The target was a bacterial GDP-mannose pyrophosphatase.

Target sequence: MSGENLKGNMKLKKRNVIYRGKVFNIIVDELEYFKSGNHTIREVVEHPGGAVILGILPDEKIILIKQYRYPIDKFIYELPAGKLDPGEDPKICAIRELEEETGFKPAEIELLTYIYTSPGFCSEKLYIYLATNLQKVKQNLEEGELISVEFKTIDEAIEMILNGEIVDAKSIVGIMVGEKILKRKWARR

Starting minibinder sequence: GVQEAVDRIEAALKKGISTSEFAALVKEVIEELLKSPEVSESQKFLLRKLSPFVAEQFEEVDKKNAPEEEREMKKEHMYLNLESVLQ

Modelled complex:
């Protein structure tokens, strides 16, 4: 949340931190409209954000993971991704998370785009990176992570999106934006 | 114990047993761990998710007749998953 008391047409009167968790905080802001003086409430999930990585292998396959997601009780396909540590640069997070989850370390990494996942109530911002010139290194899963690594061509991944096999929003964005960016780069000669 | 069960899987990974033998071993080990008082209820919850996932992963590589390198990668992945639960 911003450090200023002014929120567009409202003034922040009080910020209540309702819950401080390992992954996110829950904040309830009390605000007052400047014109009417009426009070209102904004419920916010404060999330540190994260990095998402589209890793490209020499044979032009991308790296996917199949990961257990507790809130939906399913293993789903995703691009490698992870939460920022406190003060962590998103690019460093991307390199670290790709290496930890898949055992690949990139020599080249660049930002493709960013997204807000649910900005109506959550501050989570995800930076989506393209990672190339990958070297295989040791994989290190965090406690309780259940992950399998898979390799797909971009065309296969697009078909998986169209068939409903990939339903994770950040992964769909990363694959589709990445496909467009790479096609433009390879079309220039 | 828990460590002995994990050591059996690690040894099998180093020996390079078949994917069907490895899947059966992992299933057996998880069944033992689910009965162990040394394994927490949160760990048991994850083990119950992991067991069918292991079976699915190896069924897929068998169905597509995956190359040996991919099969070895999957065995290592399943071992690392088990290790992550038991940390």
């Amino acid at each position: 949340m911003s450090g200023e008391n002014l929120k567009g047409n409202m003034k922040l009167k009080k910020r209540n931190v309702i819950y401080r968790g390992k992954v996110f905080n829950i904040i309830v802001d009390e605000l007052e409209y400047f014109k009417s003086g009426n009070h209102t409430i904004r419920e916010v999930v404060e999330h540190p954000g994260g990095a998402v990585i589209l890793g490209i292998l020499p044979d032009e396959k991308i790296i996917l993971i199949k990961q257990y997601r507790y809130p939906i009780d399913k293993f789903i396909y995703e691009l490698p991704a992870g939460k920022l540590d406190p003060g962590e640069d998103p690019k460093i997070c991307a390199i670290r998370e790709l290496e930890e989850e898949t055992g690949f370390k990139p020599a080249e990494i660049e930002l493709l785009t960013y997204i807000y996942t649910s900005p109506g109530f959550c501050s989570e911002k995800l930076y989506i990176y393209l990672a190339t010139n990958l070297q295989k290194v040791k994989q290190n899963l965090e406690e309780g992570e259940l992950i399998s690594v898979e390799f797909k061509t971009i065309d296969e991944a697009i078909e998986m999106i169209l068939n409903g096999e990939i339903v994770d929003a950040k992964s769909i964005v990363g694959i589709m934006v990445g496909e467009k960016i790479l096609k433009r780069k390879w079309a220039r000669r | 114990g828990v460590q002995e069960a994990v050591d059996r899987i690690e040894a099998a990974l180093k020996k390079g047993i078949s994917t069907s033998e490895f899947a059966a071993l992992v299933k057996e080990v998880i069944e033992e761990l689910l009965k162990s008082p040394e394994v927490s209820e949160s760990q048991k919850f994850l083990l119950r998710k992991l067991s069918p996932f292991v079976a699915e992963q190896f069924e897929e590589v068998d169905k597509k007749n995956a190359p040996e390198e991919e099969r070895e990668m999957k065995k290592e992945h399943m071992y690392l998953n088990l290790e992550s639960v038991l940390q």

All structures and binding outcomes described here were computed, and none was measured.

## Round 1: Phe45→Asp + Lys49→Gly

With Phe45→Asp + Lys49→Gly, the binder was predicted to hold the target far less firmly. In the parent's third helix, Phe45 lay against target Tyr68 and Tyr70, while Lys49 rested on Tyr68 and formed a salt bridge with target Asp73. The variant could not be placed reliably on the target. Stripping away both aromatic packing and a charge pair was a plausible cause, although the two substitutions were not separated. The parent was kept.

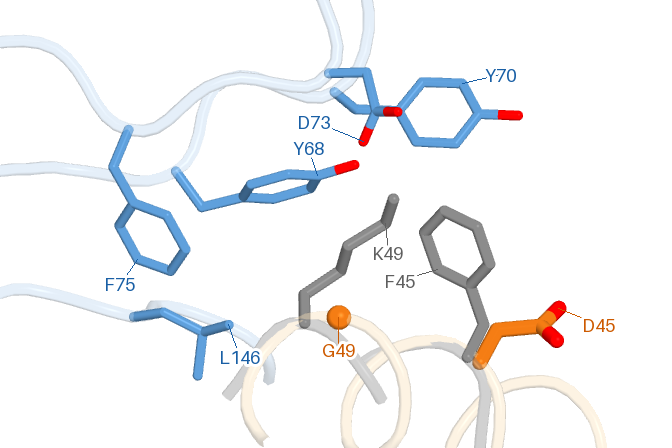
Phe45→Asp + Lys49→Gly laid onto the parent's pose, with old side chains gray, new ones orange, and target Tyr68, Tyr70, Asp73, Phe75 and Leu146 blue. Here and below, any dashes link polar atoms that lie close in one sampled model; some don't hold up in repeat predictions, and the text doesn't count them.

## Round 2: Glu41→Asp

Given Glu41→Asp, the binder was expected to bind about as well as before. The substitution shortened a side chain in the third helix while preserving its negative charge. Neither residue made a lasting contact with the target, and the change was not adopted.

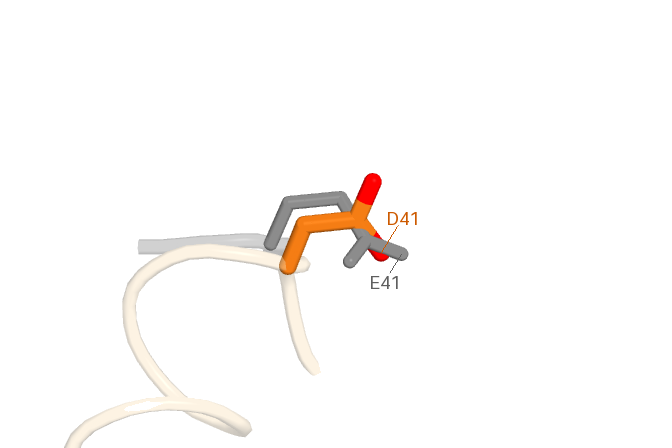
Glu41→Asp, with no target residue near enough to draw.

## Round 3: Asn81→Phe

Calculations indicated that Asn81→Phe strongly disfavored complex formation. Asn81, in the binder's fourth helix, sat against target Leu146 and hydrogen-bonded to the backbone of target Ile147. The variant had no dependable binding pose. A phenyl ring cannot replace an amide's hydrogen bond, and it was probably too bulky to sit so near the target strand. Asn81 was retained.

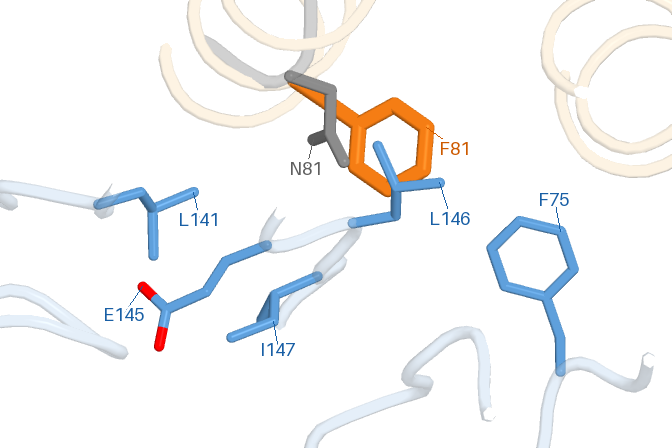
Asn81→Phe among target Phe75, Leu141, Glu145, Leu146 and Ile147.

## Round 4: Ala23→Lys

Ala23→Lys was of interest because it improved predicted binding. Position 23 lay in the binder's second helix, and neither alanine nor lysine engaged the target steadily, so the contacts did not explain the gain. An effect on overall charge or on the helix itself was conceivable. Lys23 became part of the parent.

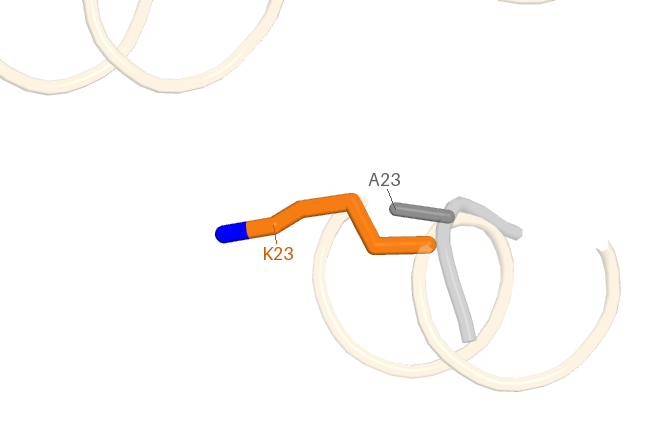
Ala23→Lys, with no target residue close enough to show.

## Round 5: Lys27→Leu + Glu83→Gln

With Lys27→Leu + Glu83→Gln, the modelled binder held the target more firmly. The substitutions removed a positive charge from the second helix and a negative charge from the fourth. Neither position had a persistent partner on the target before or after, but binder His77 gained packing against target Ser148. This suggested an indirect adjustment of the fit, for which neither substitution could be credited alone. Both were carried forward.

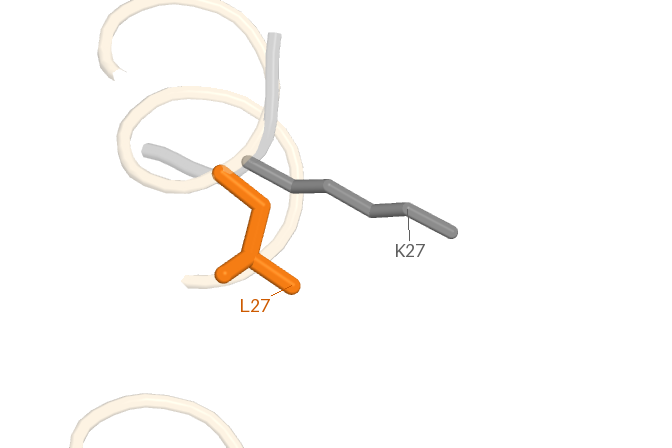
Lys27→Leu, with no target residue within drawing distance.

## Round 6: Phe53→Trp

Given Phe53→Trp, the binder was expected to bind the target worse. Phe53, in the third helix, nestled against target Lys66, Phe75 and Ser148. Tryptophan reached the same residues, but binder Leu50 lost its contact with target Leu146. The larger ring may have been accommodated at the expense of this neighboring hydrophobic packing. The parent kept Phe53.

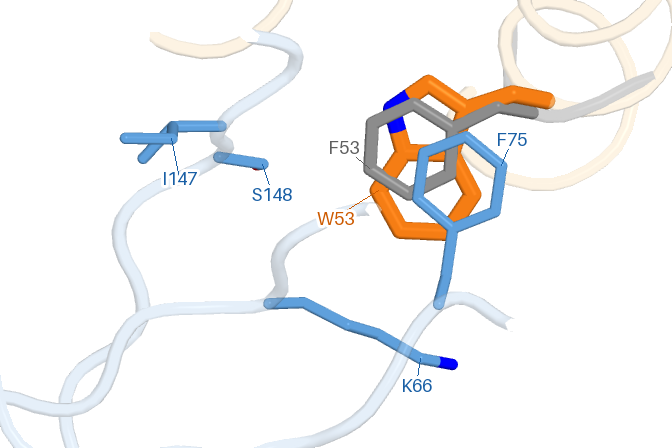
Phe53→Trp beside target Lys66, Phe75, Ile147 and Ser148.

## Round 7: Phe45→Met + His77→Lys

Calculations indicated that Phe45→Met + His77→Lys greatly disfavored the complex. Met45 still touched target Tyr70 but lost Tyr68. In the fourth helix, His77 had lain against target Ser148 and Val149, hydrogen-bonding to the former and to the backbone of the latter. Lys77 instead bonded to the backbone of target Glu101 and lay along Ile147 and Ser148.

Elsewhere, binder Leu46 parted from target Gly144, and binder Lys74 lost its hydrogen bond to target Ser148 and its salt bridge with Glu150. New packing of binder Phe53 against target Ile147, and of binder Met73 against target Lys136, evidently did not compensate. Either substitution could have driven the decline, and both were dropped.

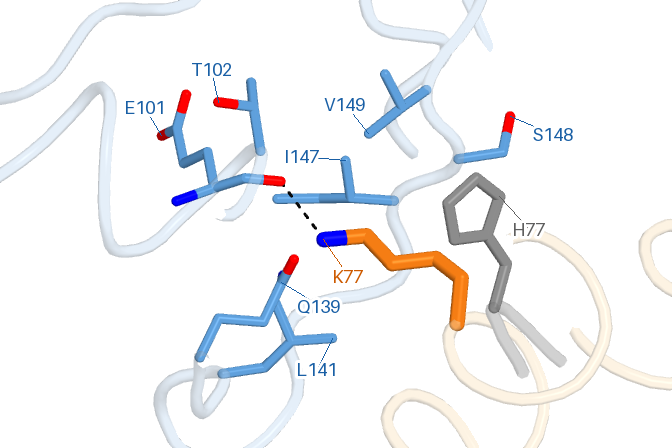
His77→Lys near target Glu101, Gln139, Ile147, Ser148 and Val149.

## Round 8: Glu60→Ala

Glu60→Ala was of interest because it left predicted binding about the same. Glu60, in the third helix, lay close to the like charge of target Glu150. Alanine removed that pairing and made no stable contact of its own. The repulsion may have been weak, as it often is between flexible, water-exposed side chains. The parent was unchanged.

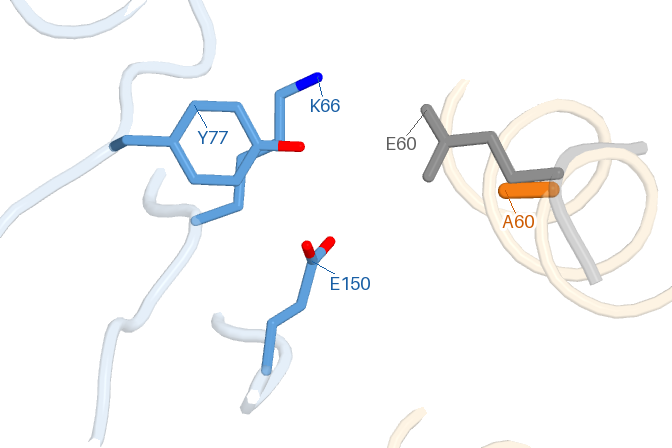
Glu60→Ala near target Lys66, Tyr77 and Glu150.

## Round 9: His77→Gln

With His77→Gln, the binder was predicted to hold the target more firmly. Glutamine preserved the packing against target Ser148 and Val149 and the hydrogen bond to the Val149 backbone. It gave up the hydrogen bond to Ser148, and binder Lys74 lost its links to target Ser148 and Glu150.

No new contact accounted for the gain. The flexible, neutral amide may simply have met the strand's backbone more comfortably than the ring had. The result also suggested that losing the same Lys74 contacts had not been the main trouble in round 7. Gln77 entered the parent.

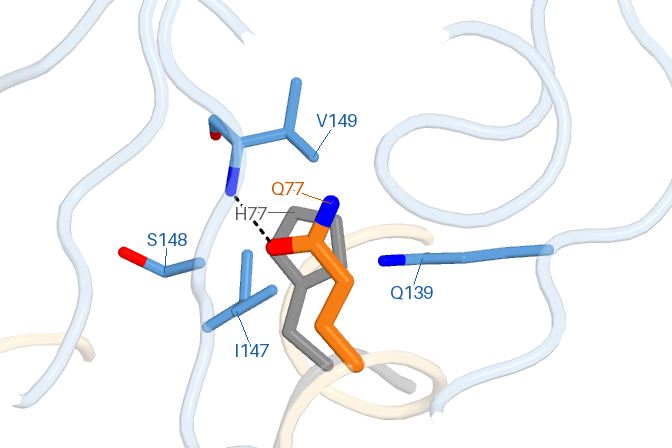
His77→Gln beside target Gln139, Ile147, Ser148 and Val149.

## Round 10: Tyr79→Phe

Given Tyr79→Phe, the binder was expected to bind much as the parent did. Although position 79 lay in the fourth helix between interface residues, neither ring made sustained contact with the target. The hydroxyl group appeared to matter little for recognition, and Tyr79 stayed.

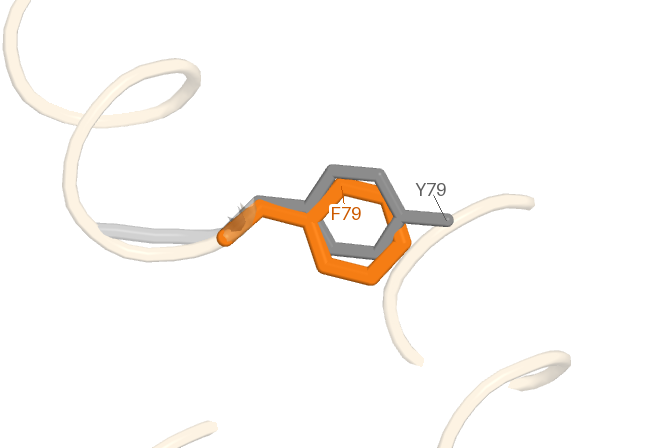
Tyr79→Phe, with no target residue near enough to appear.

## Round 11: Lys49→Ile + Ser84→Gln

Calculations indicated that Lys49→Ile + Ser84→Gln strongly disfavored complex formation. Binder Lys49 had engaged target Tyr68 and Asp73. Ser84, late in the fourth helix, had made a backbone-to-backbone hydrogen bond with target Gly144 and also bonded to the backbone of Glu145.

No trustworthy arrangement emerged for the variant. Isoleucine could not supply the salt bridge, and glutamine may have crowded a target loop that serine approached closely. Their separate effects remained unknown, and neither was kept.

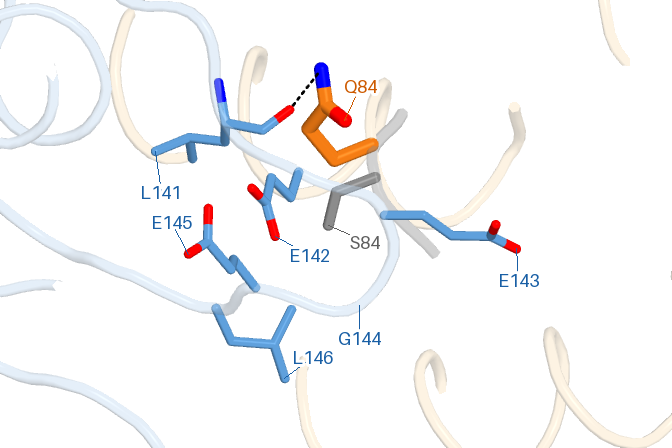
Ser84→Gln beside the target segment from Leu141 to Leu146.

## Round 12: Val61→Leu

Val61→Leu merited a look because it hardly moved predicted binding. Neither residue at this third-helix position was in steady contact with the target, although binder Glu60 no longer lay close to target Glu150. As in round 8, separating these like charges brought no clear benefit. The parent stood.

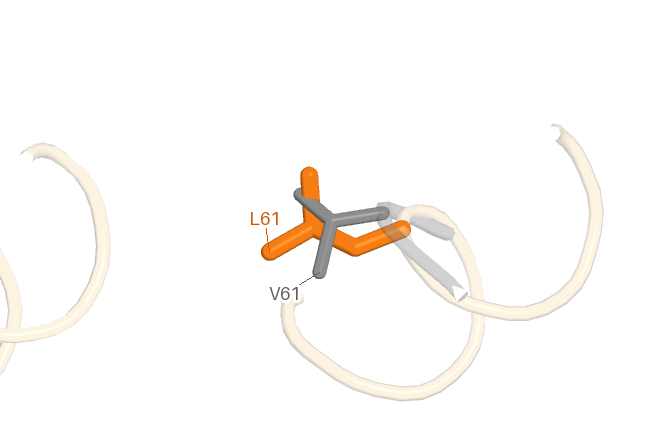
Val61→Leu, with no target residue close enough to draw.

## Round 13: Phe45→Leu + Phe53→Tyr

With Phe45→Leu + Phe53→Tyr, the modelled binder held the target far less firmly. Leu45 did not maintain the packing against target Tyr68 and Tyr70. Tyr53 kept the contacts with target Lys66, Phe75 and Ser148 and added a hydrogen bond to Ser148, but binder Gln57 lost its own bond to that serine. The new hydroxyl thus seemed only to exchange one interaction for another. Lost packing at position 45 was a likely contributor, though it was not isolated. Both substitutions were discarded.

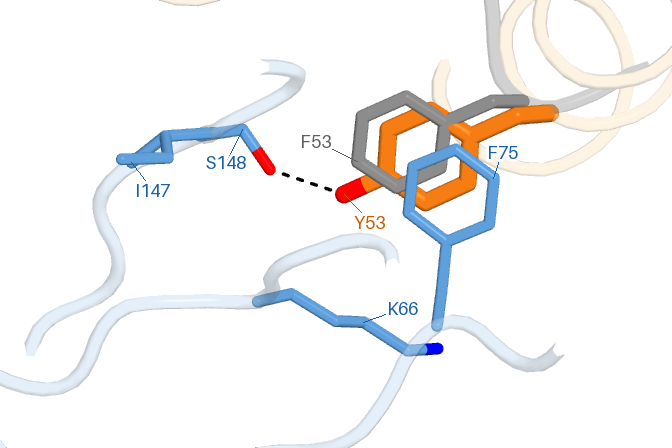
Phe53→Tyr with target Lys66, Phe75, Ile147 and Ser148.

## Round 14: Phe45→Gln + Phe53→Met

Given Phe45→Gln + Phe53→Met, the binder was expected to bind far worse. Gln45 had no stable hold on the target tyrosines, and Met53 kept only target Phe75, losing Lys66 and Ser148. Binder Lys49 gained packing against target Phe75, and binder Gln57 a hydrogen bond to target Glu150. These additions apparently could not replace the broad surfaces of the rings, and the parent was retained.

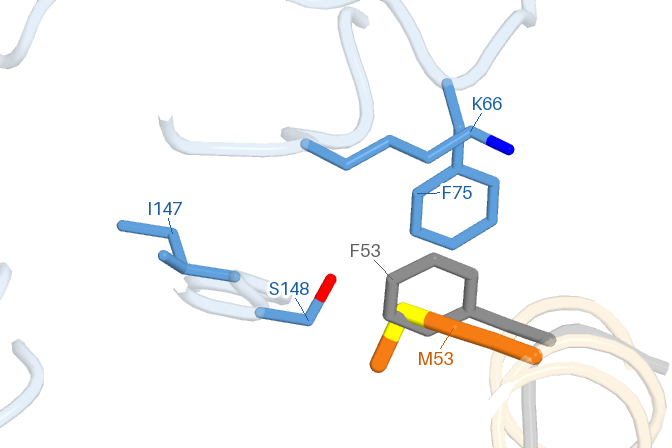
Phe53→Met near target Lys66, Phe75, Ile147 and Ser148.

## Round 15: Glu41→Asp

Calculations indicated that Glu41→Asp, now made in the updated parent, was again roughly neutral toward complex formation. Neither acid engaged the target consistently. The substitutions adopted since round 2 had apparently not made side-chain length important here, and Glu41 remained.

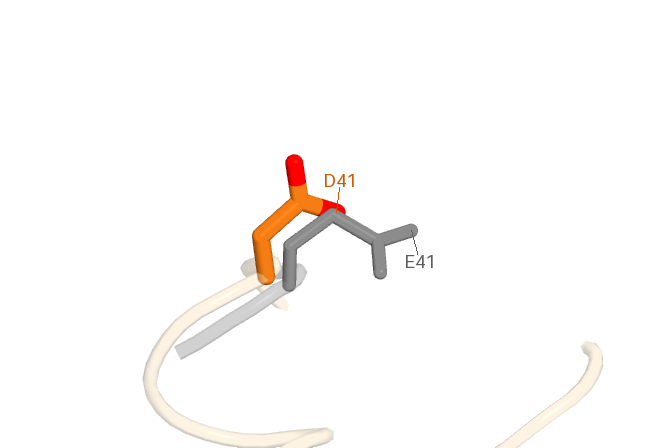
Glu41→Asp, with no target residue close enough to show.

## Round 16: Phe53→Leu

Phe53→Leu merited a look because it impaired predicted binding. Like methionine, leucine touched target Phe75 but not Lys66 or Ser148. Binder Lys49 picked up packing against target Phe75, while binder Gln57 and Lys74 gained hydrogen bonds to target Glu150 and Ser148, respectively. Together with round 6, this suggested that the site selected for size and shape as well as hydrophobicity: leucine covered too little, and tryptophan disturbed a neighbor. Phe53 was kept.

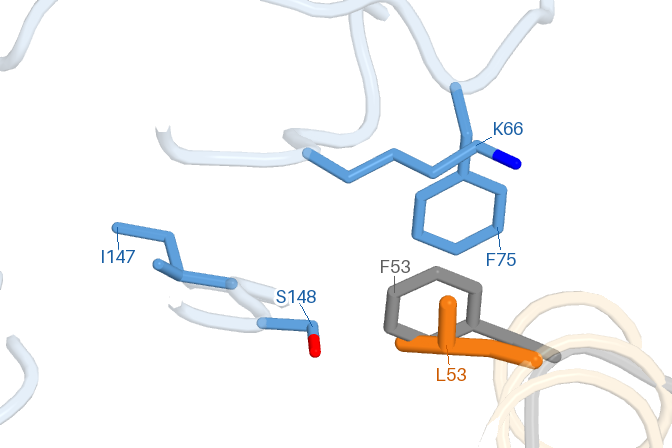
Phe53→Leu beside target Lys66, Phe75, Ile147 and Ser148.

## The resulting design

The best design was the parent established in round 9, which carried Ala23→Lys + Lys27→Leu + His77→Gln + Glu83→Gln. It was predicted to bind far better than the starting design, and its interface was modelled with confidence.

Final sequence: GVQEAVDRIEAALKKGISTSEFKALVLEVIEELLKSPEVSESQKFLLRKLSPFVAEQFEEVDKKNAPEEEREMKKEQMYLNLQSVLQ

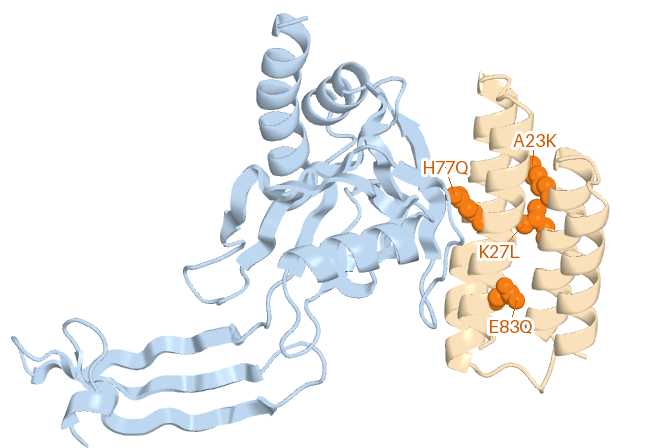
The final complex, with the target pale blue, the binder pale orange and the side chains that differ from the start as orange spheres.

The predictions favored a third helix that laid aromatic rings against the target, with Phe45 on target Tyr68 and Tyr70, and Phe53 on target Lys66, Phe75 and Ser148. Single substitutions supported phenylalanine at position 53. The case for Phe45, and for the long, positive Lys49 opposite target Asp73, rested on paired substitutions, all with large predicted losses.

In the fourth helix, the predictions favored neutral polar residues that hydrogen-bonded to the target's backbone: Gln77 at Val149, Asn81 at Ile147 and, on less direct evidence, the small Ser84 at Gly144 and Glu145. Binder Leu46, Leu50, Met73, Leu80 and Gln87 added packing, and Glu56, Gln57 and Lys74 added polar contacts, but none was varied. Lys23 and the Leu27 and Gln83 pair were favored without steady target contacts, whereas the changes tried at binder positions 41, 60, 61 and 79 made little difference.

The changes to avoid, by these predictions, were a larger ring or an aliphatic chain at position 53, a bulky aromatic at position 81, and combinations that removed the ring at position 45 or the positive charge at position 49.